# Refining a nanobody against a CUB domain

The target was a CUB domain of human CUB and sushi domain-containing protein 1.

Target sequence: CGGTLSTLGGVILSPGFPGSYPNNLDCTWRISLPIGYGAHIQFLNFSTEANHDFLEIQNGPYHTSPMIGQFSGTDLPAALLSTTHETLIHFYSDHSQNRQGFKLAYQAY

Starting nanobody, numbered sequentially along the chain: QLQLVESGGGLVQAGGSMRLSCAASRNVGDDIVGWHRQAPGKQRELVAKIDDDDTFYADSVKGRFTISRDNTKNTVYLQMNSLKVEDTAVYYCAAIDLVRLPLYWGQGTQVTVSS

In silico complex, binder last:
């Protein structure tokens, strides 16, 4: 699960969407855009096991890049801006309850 | 809640000039505003962007295009000089409202550059 996206817009889905995501996931997506672009990120669906399964977004290509969001639970997150040309999206789930997961859309801006 | 209406497109000969206007339904001086374009069969690409006093231009238009803002008229402009056939596209105005970060698009205006 995961991969690199270089298109100027796209959709990222949790594994199994719209069904439940598997246990023990560790998925990484990188949005890699030309220099000068950022990414506008909008959540269309979001439902994970609160405080167990997390979606993390970094402003940069590395796990050590500044984090701009960490989300868990069933509240739909607000839109985010990544201000660099690379954005890291990391989803991990534990061995417990699973839910529908997420659908997000990004647009280079 | 934000409406964007592009105008100023049309037919122009190569080497000519044209100014596009993006009329906003409110002041967008605090928004990130950009011009994008989409040629047939190609992905929509950013052409120019203005954020506060900072501007950005795609390499393909740098030195030929200028983005500017008139906050008294709630309007963002794209001045296009030395036009090339390759600049033929539908041009879209886009804005990101920095309060909750919704992304708004206009309906687009066609620019056709003939040789």
């Amino acid at each position: 699960c995961g991969g690199t996206l270089s298109t100027l817009g796209g959709v990222i889905l949790s594994p199994g969407f719209p069904g439940s995501y598997p246990n023990n996931l560790d998925c990484t997506w990188r949005i890699s855009l030309p220099i000068g672009y950022g990414a506008h990120i909008q959540f269309l669906n979001f439902s994970t096991e609160a405080n167990h399964d997390f979606l993390e977004i970094q402003n940069g290509p590395y796990h050590t890049s500044p984090m701009i969001g960490q989300f868990s639970g069933t509240d739909l997150p607000a839109a985010l801006l990544s201000t660099t040309h690379e954005t890291l999206i990391h989803f991990y789930s534990d061995h417990s309850q699973n839910r529908q997961g997420f659908k997000l859309a990004y647009q280079a801006y | 809640q934000l409406q964007l209406v592009e105008s100023g497109g049309g037919l122009v000969q190569a080497g000519g000039s044209m100014r596009l206007s993006c009329a906003a339904s409110r002041n967008v001086g605090d928004d990130i505003v950009g011009w994008h374009r989409q040629a047939p069969g190609k992905q929509r690409e950013l052409v120019a962007k203005i954020d506060d006093d900072d501007t950005f231009y795609a390499d393909s238009v740098k030195g030929r295009f200028t983005i500017s803002r008139d906050n008294t008229k709630n309007t963002v402009y794209l001045q296009m000089n030395s036009l090339k056939v390759e600049d033929t596209a539908v041009y879209y105005c886009a804005a990101i409202d920095l309060v909750r970060l919704p992304l708004y698009w206009g309906q687009g205006t066609q620019v056709t550059v003939s040789s």

All structures and binding outcomes here were predicted by computer, and none was measured in an experiment.

## Round 1: Position 100

Changing the binder's arginine 100 to tyrosine left predicted binding about the same. In CDR3, Arg100 had only grazed target Ala79, and the tyrosine merely brushed Ala78 and Ala79. Elsewhere, binder Gln43 gained contact with target Leu8, while hydrogen bonds to target Gly36 and Tyr37 and some packing on Leu81 were lost. The starting design remained the baseline.

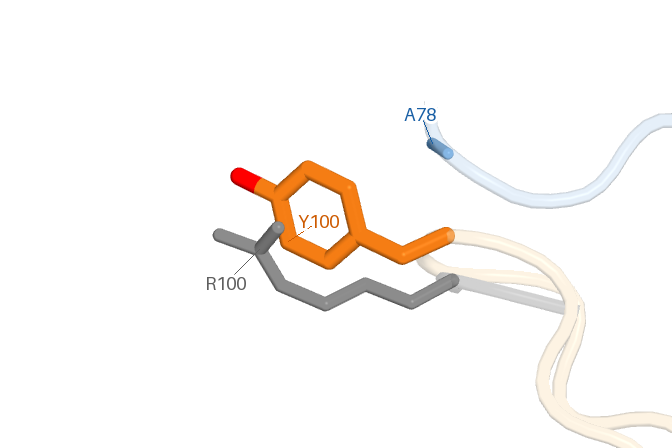
Arginine 100 to tyrosine beside target Ala78, with the old side chain gray, the new one orange and the target blue. Each close-up shows one of several predicted models, with close polar atoms joined by dashes; the text follows the consensus of the predictions, so the two can differ.

## Round 2: Position 103

When leucine 103 was changed to threonine, predicted affinity fell sharply. This CDR3 leucine had rested against target His40 and Gln107. The variant could not be placed reliably, but a shorter, more polar side chain probably covered that surface poorly. Leucine stayed.

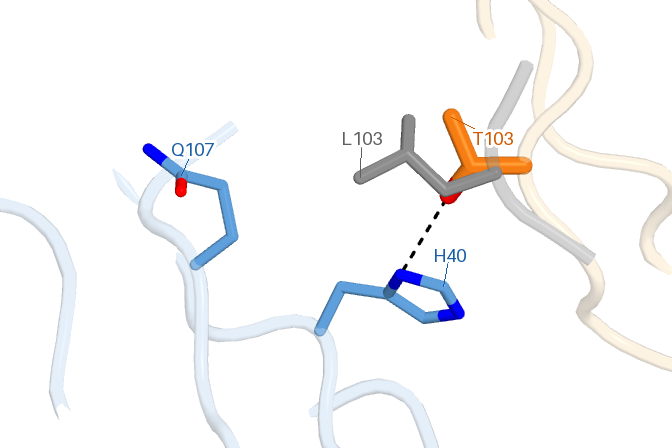
Leucine 103 to threonine, with target His40 and Gln107.

## Round 3: Positions 52 and 98

Aspartate 52 to glycine in CDR2, together with leucine 98 to isoleucine in CDR3, was predicted to be harmless. Position 52 had no stable contact either way, and position 98 gave up only a faint touch on target Leu81. At target Tyr109, binder His36 gained packing while binder Lys49 lost a hydrogen bond. Neither change was kept.

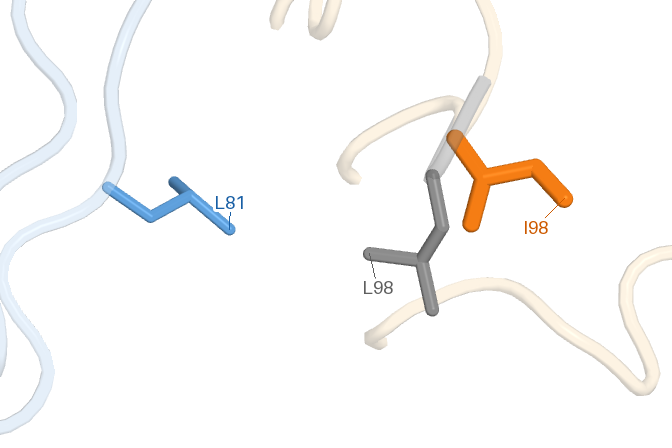
Leucine 98 to isoleucine, with target Leu81.

## Round 4: Positions 99 and 101

Valine 99 to leucine and leucine 101 to alanine, both in CDR3, left predicted affinity level. Neither residue at 99 engaged the target steadily. Alanine lost the leucine's packing against target Ala79, Leu80 and Leu81, but its backbone still hydrogen-bonded to target His40. This suggested that the leucine side chain contributed little, although small shifts elsewhere may have compensated. The baseline stood.

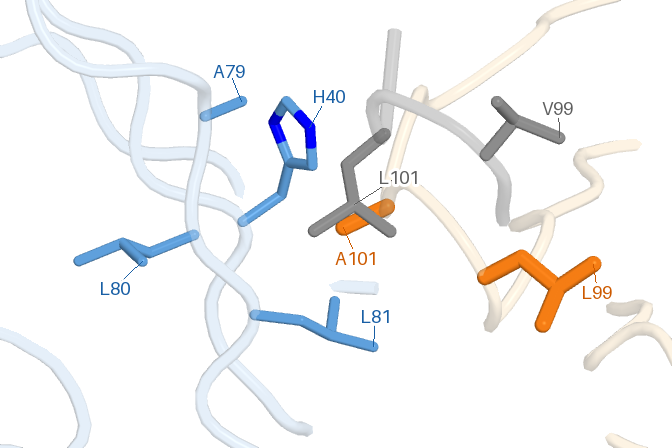
Leucine 101 to alanine and valine 99 to leucine, with target His40, Ala79, Leu80 and Leu81.

## Round 5: Position 49

With lysine 49 changed to isoleucine, predicted binding was far weaker. This CDR2 lysine had donated hydrogen bonds to the backbone of target Gly36 and Tyr109 while lying against Tyr109. Isoleucine's side chain cannot donate such bonds, a plausible reason why no dependable binding arrangement emerged. The change was dropped.

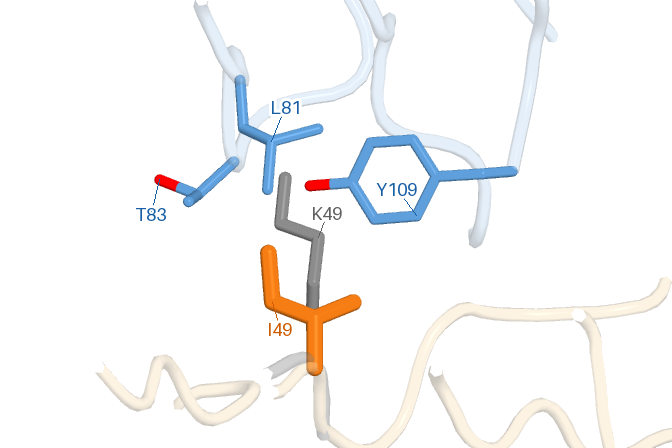
Lysine 49 to isoleucine near target Leu81, Thr83 and Tyr109, with the old binder overlaid on the new pose.

## Round 6: Position 101

Leucine 101 to tryptophan made little difference to predicted binding. Tryptophan kept the backbone hydrogen bond to target His40 and the packing on Ala79 and Leu81, but lost Leu80. The binder's backbone at Ile32, Val33 and Gly34 also gained hydrogen bonds to target Tyr109. These additions brought no evident advantage, and the baseline was retained.

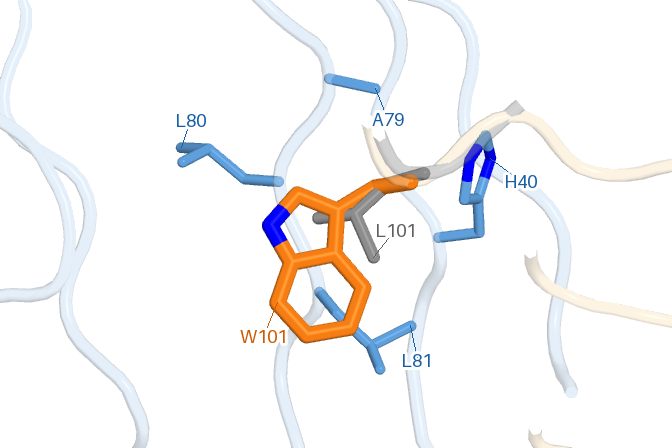
Leucine 101 to tryptophan, with target His40, Ala79, Leu80 and Leu81.

## Round 7: Positions 96 and 100

Combining isoleucine 96 to leucine with arginine 100 to tryptophan was predicted to be harmful. In CDR3, Ile96 had fitted against target His40, Leu81 and Tyr109, whereas Arg100 was peripheral. Moving the branch point at 96 may have spoiled that fit, but the variant's placement was uncertain and either change could have been responsible. Both were discarded.

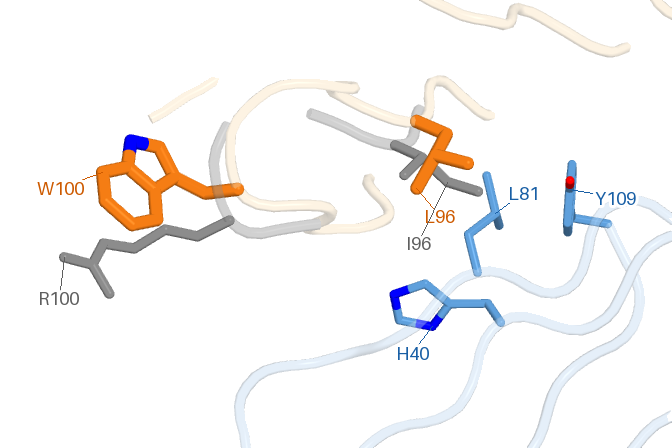
Isoleucine 96 to leucine and arginine 100 to tryptophan, with target His40, Leu81 and Tyr109.

## Round 8: Position 49

Lysine 49 to valine was expected to hurt badly, and no convincing complex was modelled. Short and nonpolar, valine could replace neither the lysine's reach nor its hydrogen bonds to target Gly36 and Tyr109, which likely explained the loss. Lysine stayed.

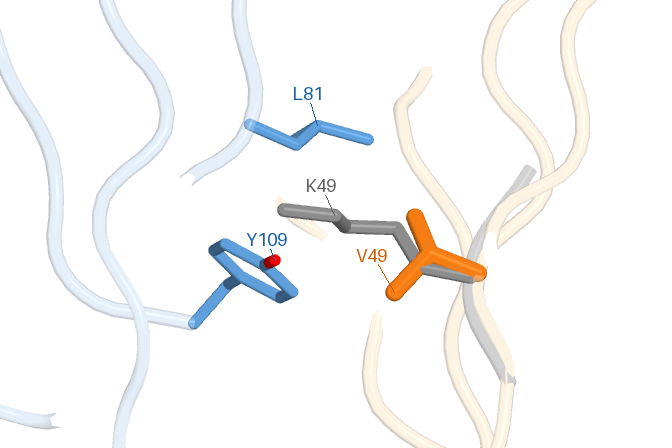
Lysine 49 to valine near target Leu81 and Tyr109, with the old binder overlaid on the new pose.

## Round 9: Position 101

On changing leucine 101 to asparagine, predicted affinity rose. The backbone hydrogen bond to target His40 survived, as did packing on Ala79 and Leu81. Contact with target Leu80 was lost, but asparagine added a hydrogen bond to the backbone of Ala79.

Asparagine is close to leucine in size and shape but ends in an amide, so it probably satisfied a polar backbone group that leucine could only cover. This design became the baseline.

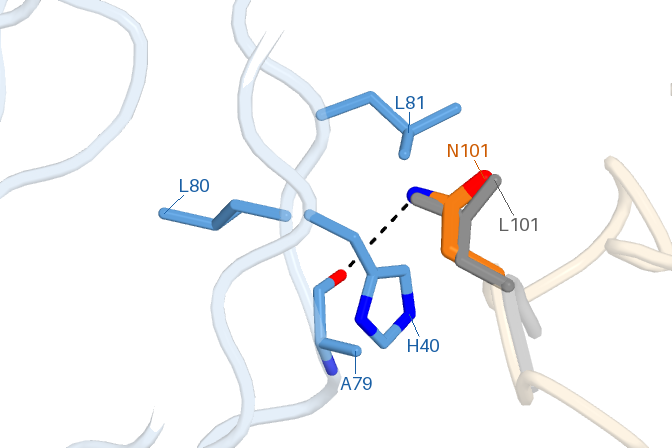
Leucine 101 to asparagine, with target His40, Ala79, Leu80 and Leu81.

## Round 10: Positions 56 and 58

Phenylalanine 56 to arginine and alanine 58 to isoleucine, both in CDR2, were together predicted to be neutral. Phenylalanine had lain against target Gly36 and Tyr37, and arginine kept only Gly36. Position 58 skimmed target Tyr37 before and after, and binder Gln43 lost its hydrogen bond to the backbone of target Leu8. The patch seemed tolerant, but the pair was not adopted.

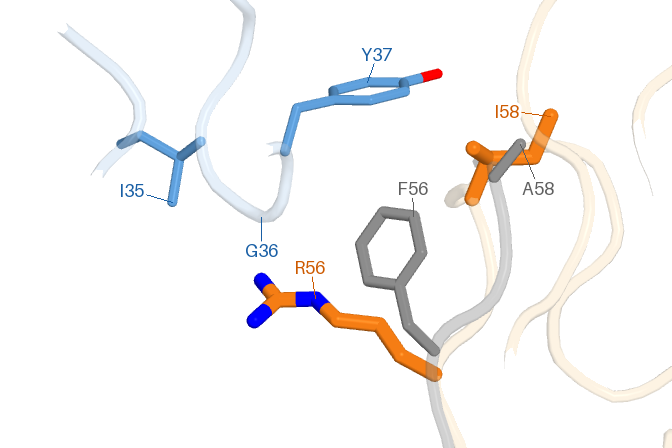
Phenylalanine 56 to arginine and alanine 58 to isoleucine, with target Ile35, Gly36 and Tyr37.

## Round 11: Position 103

Leucine 103 to threonine, now tried alongside Asn101, again made predicted binding much weaker. In this baseline the leucine packed only on target His40, yet without it the binder had no well-defined position. A modest-looking nonpolar contact apparently mattered a great deal, and leucine was retained.

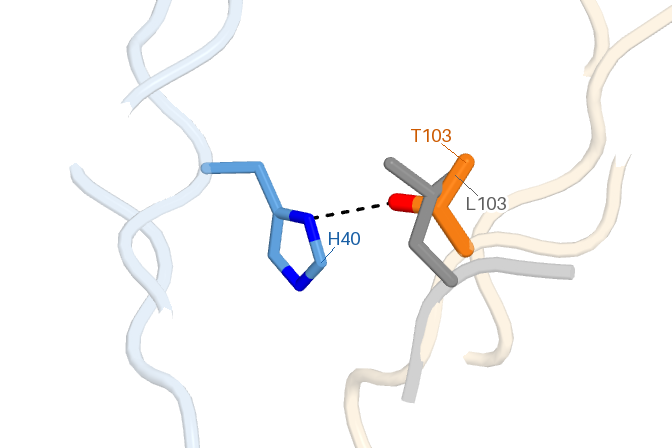
Leucine 103 to threonine, with target His40.

## Round 12: Positions 49 and 101

After lysine 49 to leucine and asparagine 101 to serine, predicted affinity fell steeply. The pair removed the amine that bonded to the backbone of target Tyr109 and the amide that bonded to that of Ala79, and the new contacts could not be trusted. Earlier rounds suggested that losing lysine would have been enough, leaving serine's effect unknown. Neither was carried forward.

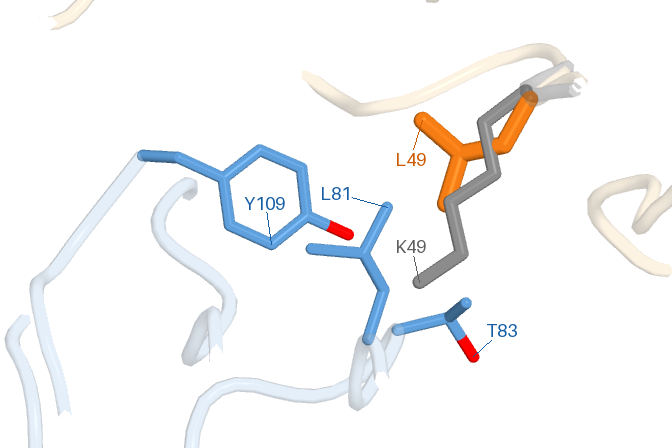
Lysine 49 to leucine near target Leu81, Thr83 and Tyr109, with the old binder overlaid on the new pose.

## Round 13: Position 101

Asparagine 101 to glutamine was expected to hurt. The backbone bond to target His40 remained, but the longer side chain left target Ala79, packed on Leu80 and Leu81, and hydrogen-bonded to the backbone of Leu81 instead. Binder Gln43 also lost its bond to target Leu8. Where the amide sat seemed to matter more than simply having one, and asparagine stayed.

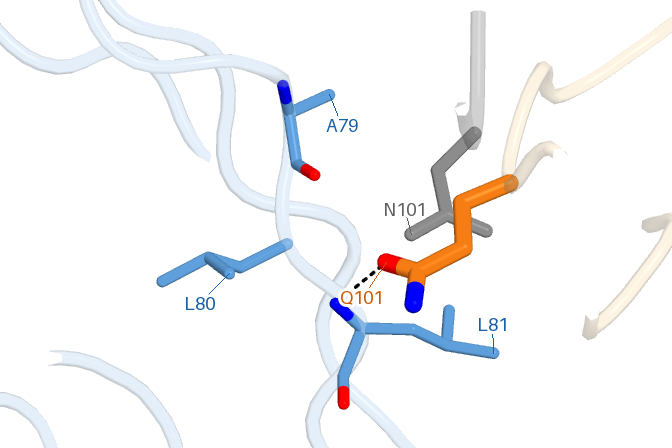
Asparagine 101 to glutamine, with target Ala79, Leu80 and Leu81.

## Round 14: Positions 49 and 103

Lysine 49 to glutamine plus leucine 103 to tyrosine was predicted to be very harmful. The original residues had engaged target Tyr109 and His40 respectively, and the variant found no reliable fit. Glutamine lacks lysine's charge and tyrosine is bulkier than leucine, but their effects could not be separated. Both were rejected.

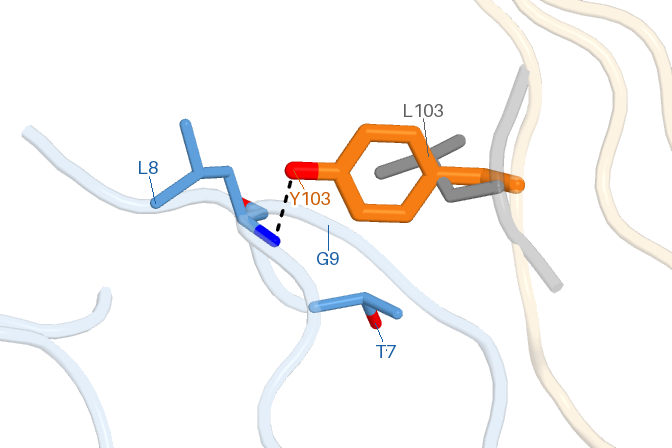
Leucine 103 to tyrosine near target Thr7, Leu8 and Gly9, with the old binder overlaid on the new pose.

## Round 15: Position 49

Changing lysine 49 to tyrosine gave far weaker predicted binding and left the complex uncertain. A rigid ring with a hydroxyl apparently could not stand in for a flexible, charged amine at the backbone of target Tyr109. The baseline kept its lysine.

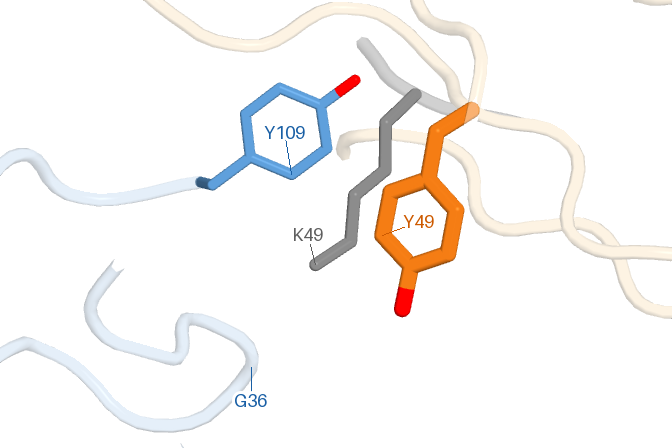
Lysine 49 to tyrosine, with target Gly36 and Tyr109.

## Round 16: Position 100

Arginine 100 to isoleucine lowered predicted affinity. Both residues made only glancing contact with target Ala78 and Ala79, so the contacts did not explain the result. Branching close to the backbone might have suited the loop less well than arginine or tyrosine did. Arginine was kept.

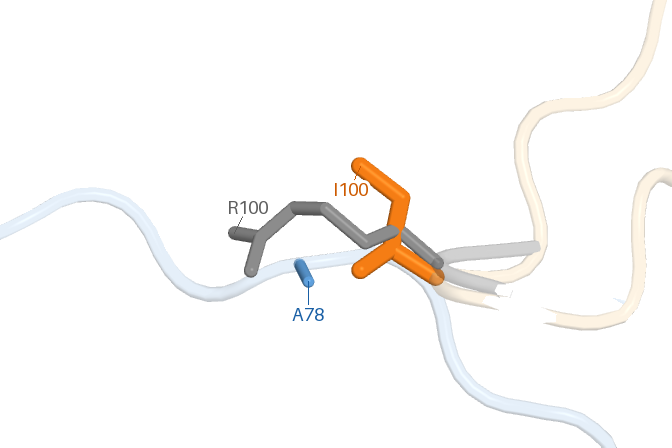
Arginine 100 to isoleucine, with target Ala78.

## Round 17: Positions 99 and 101

With valine 99 to alanine and asparagine 101 to leucine, predicted binding was weaker. Position 99 still had no lasting contact. Leucine recovered packing on target Leu80 but gave up the hydrogen bond to Ala79. This agreed with round 9, although a contribution from the alanine could not be excluded. The baseline held.

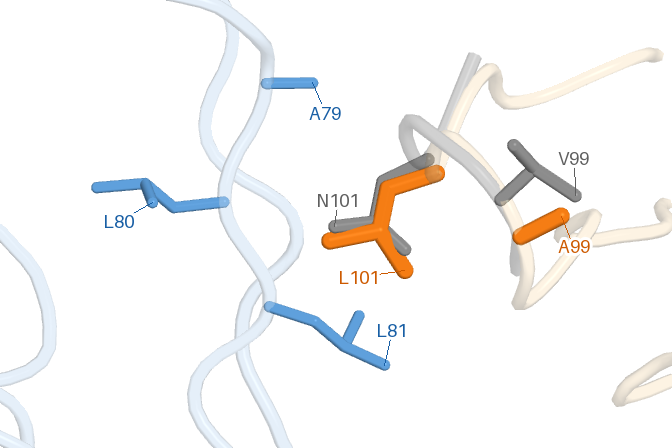
Asparagine 101 to leucine and valine 99 to alanine, with target Ala79, Leu80 and Leu81.

## Round 18: Positions 56 and 58

Phenylalanine 56 to glutamine, paired with alanine 58 to valine, was predicted to be helpful. Glutamine traded the ring's packing on target Gly36 and Tyr37 for a light touch on Gly36, while valine, like alanine, only just reached Tyr37. The contacts offered no explanation for the gain, and neither change could be credited alone. Both entered the baseline.

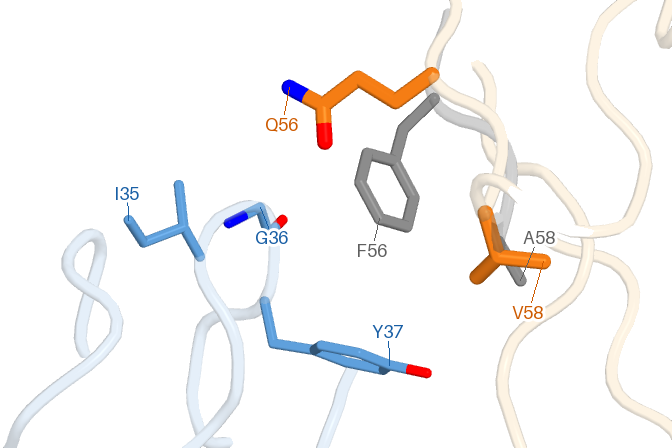
Phenylalanine 56 to glutamine and alanine 58 to valine, with target Ile35, Gly36 and Tyr37.

## Round 19: Positions 56 and 102

Glutamine 56 to phenylalanine and proline 102 to alanine made predicted binding stronger. The restored ring settled against target Ile35 and Gly36, while position 102 in CDR3 still only grazed target His40. Binder His36 gained packing on target Tyr109, and binder Asn101 on target Leu80. Binder Leu46 exchanged target Tyr109 for Gly36, and binder Gln43 lost its contact with target Thr7 and its hydrogen bond to Leu8.

The ring may have covered the target better, or removing proline may have let CDR3 relax, but the round did not distinguish these possibilities. Both changes were kept.

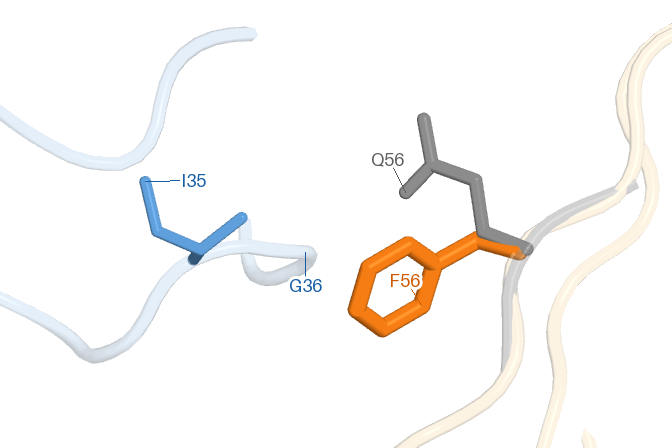
Glutamine 56 to phenylalanine near target Ile35 and Gly36, with the old binder overlaid on the new pose.

## The resulting design

Round 19 produced the best design, with far stronger predicted binding than the start. Position 56 had returned to phenylalanine, so the net changes were alanine 58 to valine, leucine 101 to asparagine and proline 102 to alanine.

Final sequence: QLQLVESGGGLVQAGGSMRLSCAASRNVGDDIVGWHRQAPGKQRELVAKIDDDDTFYVDSVKGRFTISRDNTKNTVYLQMNSLKVEDTAVYYCAAIDLVRNALYWGQGTQVTVSS

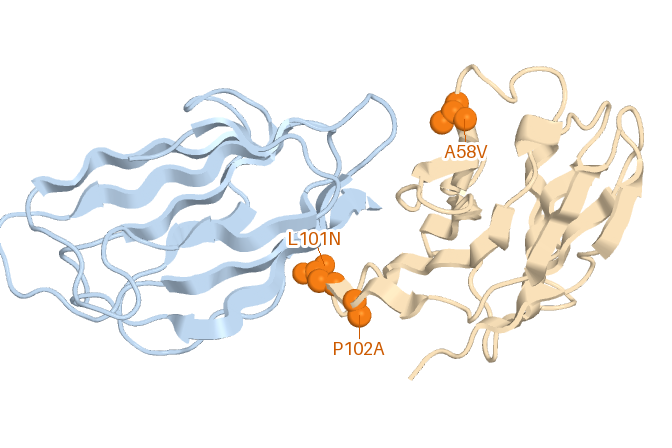
The whole final complex, with the target pale blue, the binder pale orange and side chains that differ from the start as orange spheres.

## What this target wants from a binder

The predictions favored hydrogen bonds to the target's backbone, supported by nonpolar packing. At binder position 49 they favored lysine, whose long, charged side chain reached target Gly36 and Tyr109. At 101 they favored asparagine, a short amide able to bond to target Ala79, and at 103 a leucine lying against target His40, Gln107 and Tyr109.

Around these, binder Ile96 covered target Leu81 and Tyr109, binder Ile32 and His36 also met Tyr109, and the framework's Leu46 engaged target Gly36 and Tyr37. Binder position 56 accepted varied side chains, while Val58 and Ala102 belonged to favorable pairs but were never tested alone.

The predictions argued most strongly against replacing the binder's Lys49 or putting threonine at 103. They also disfavored lengthening Asn101 to glutamine, placing isoleucine at 100, and combining leucine at 96 with tryptophan at 100.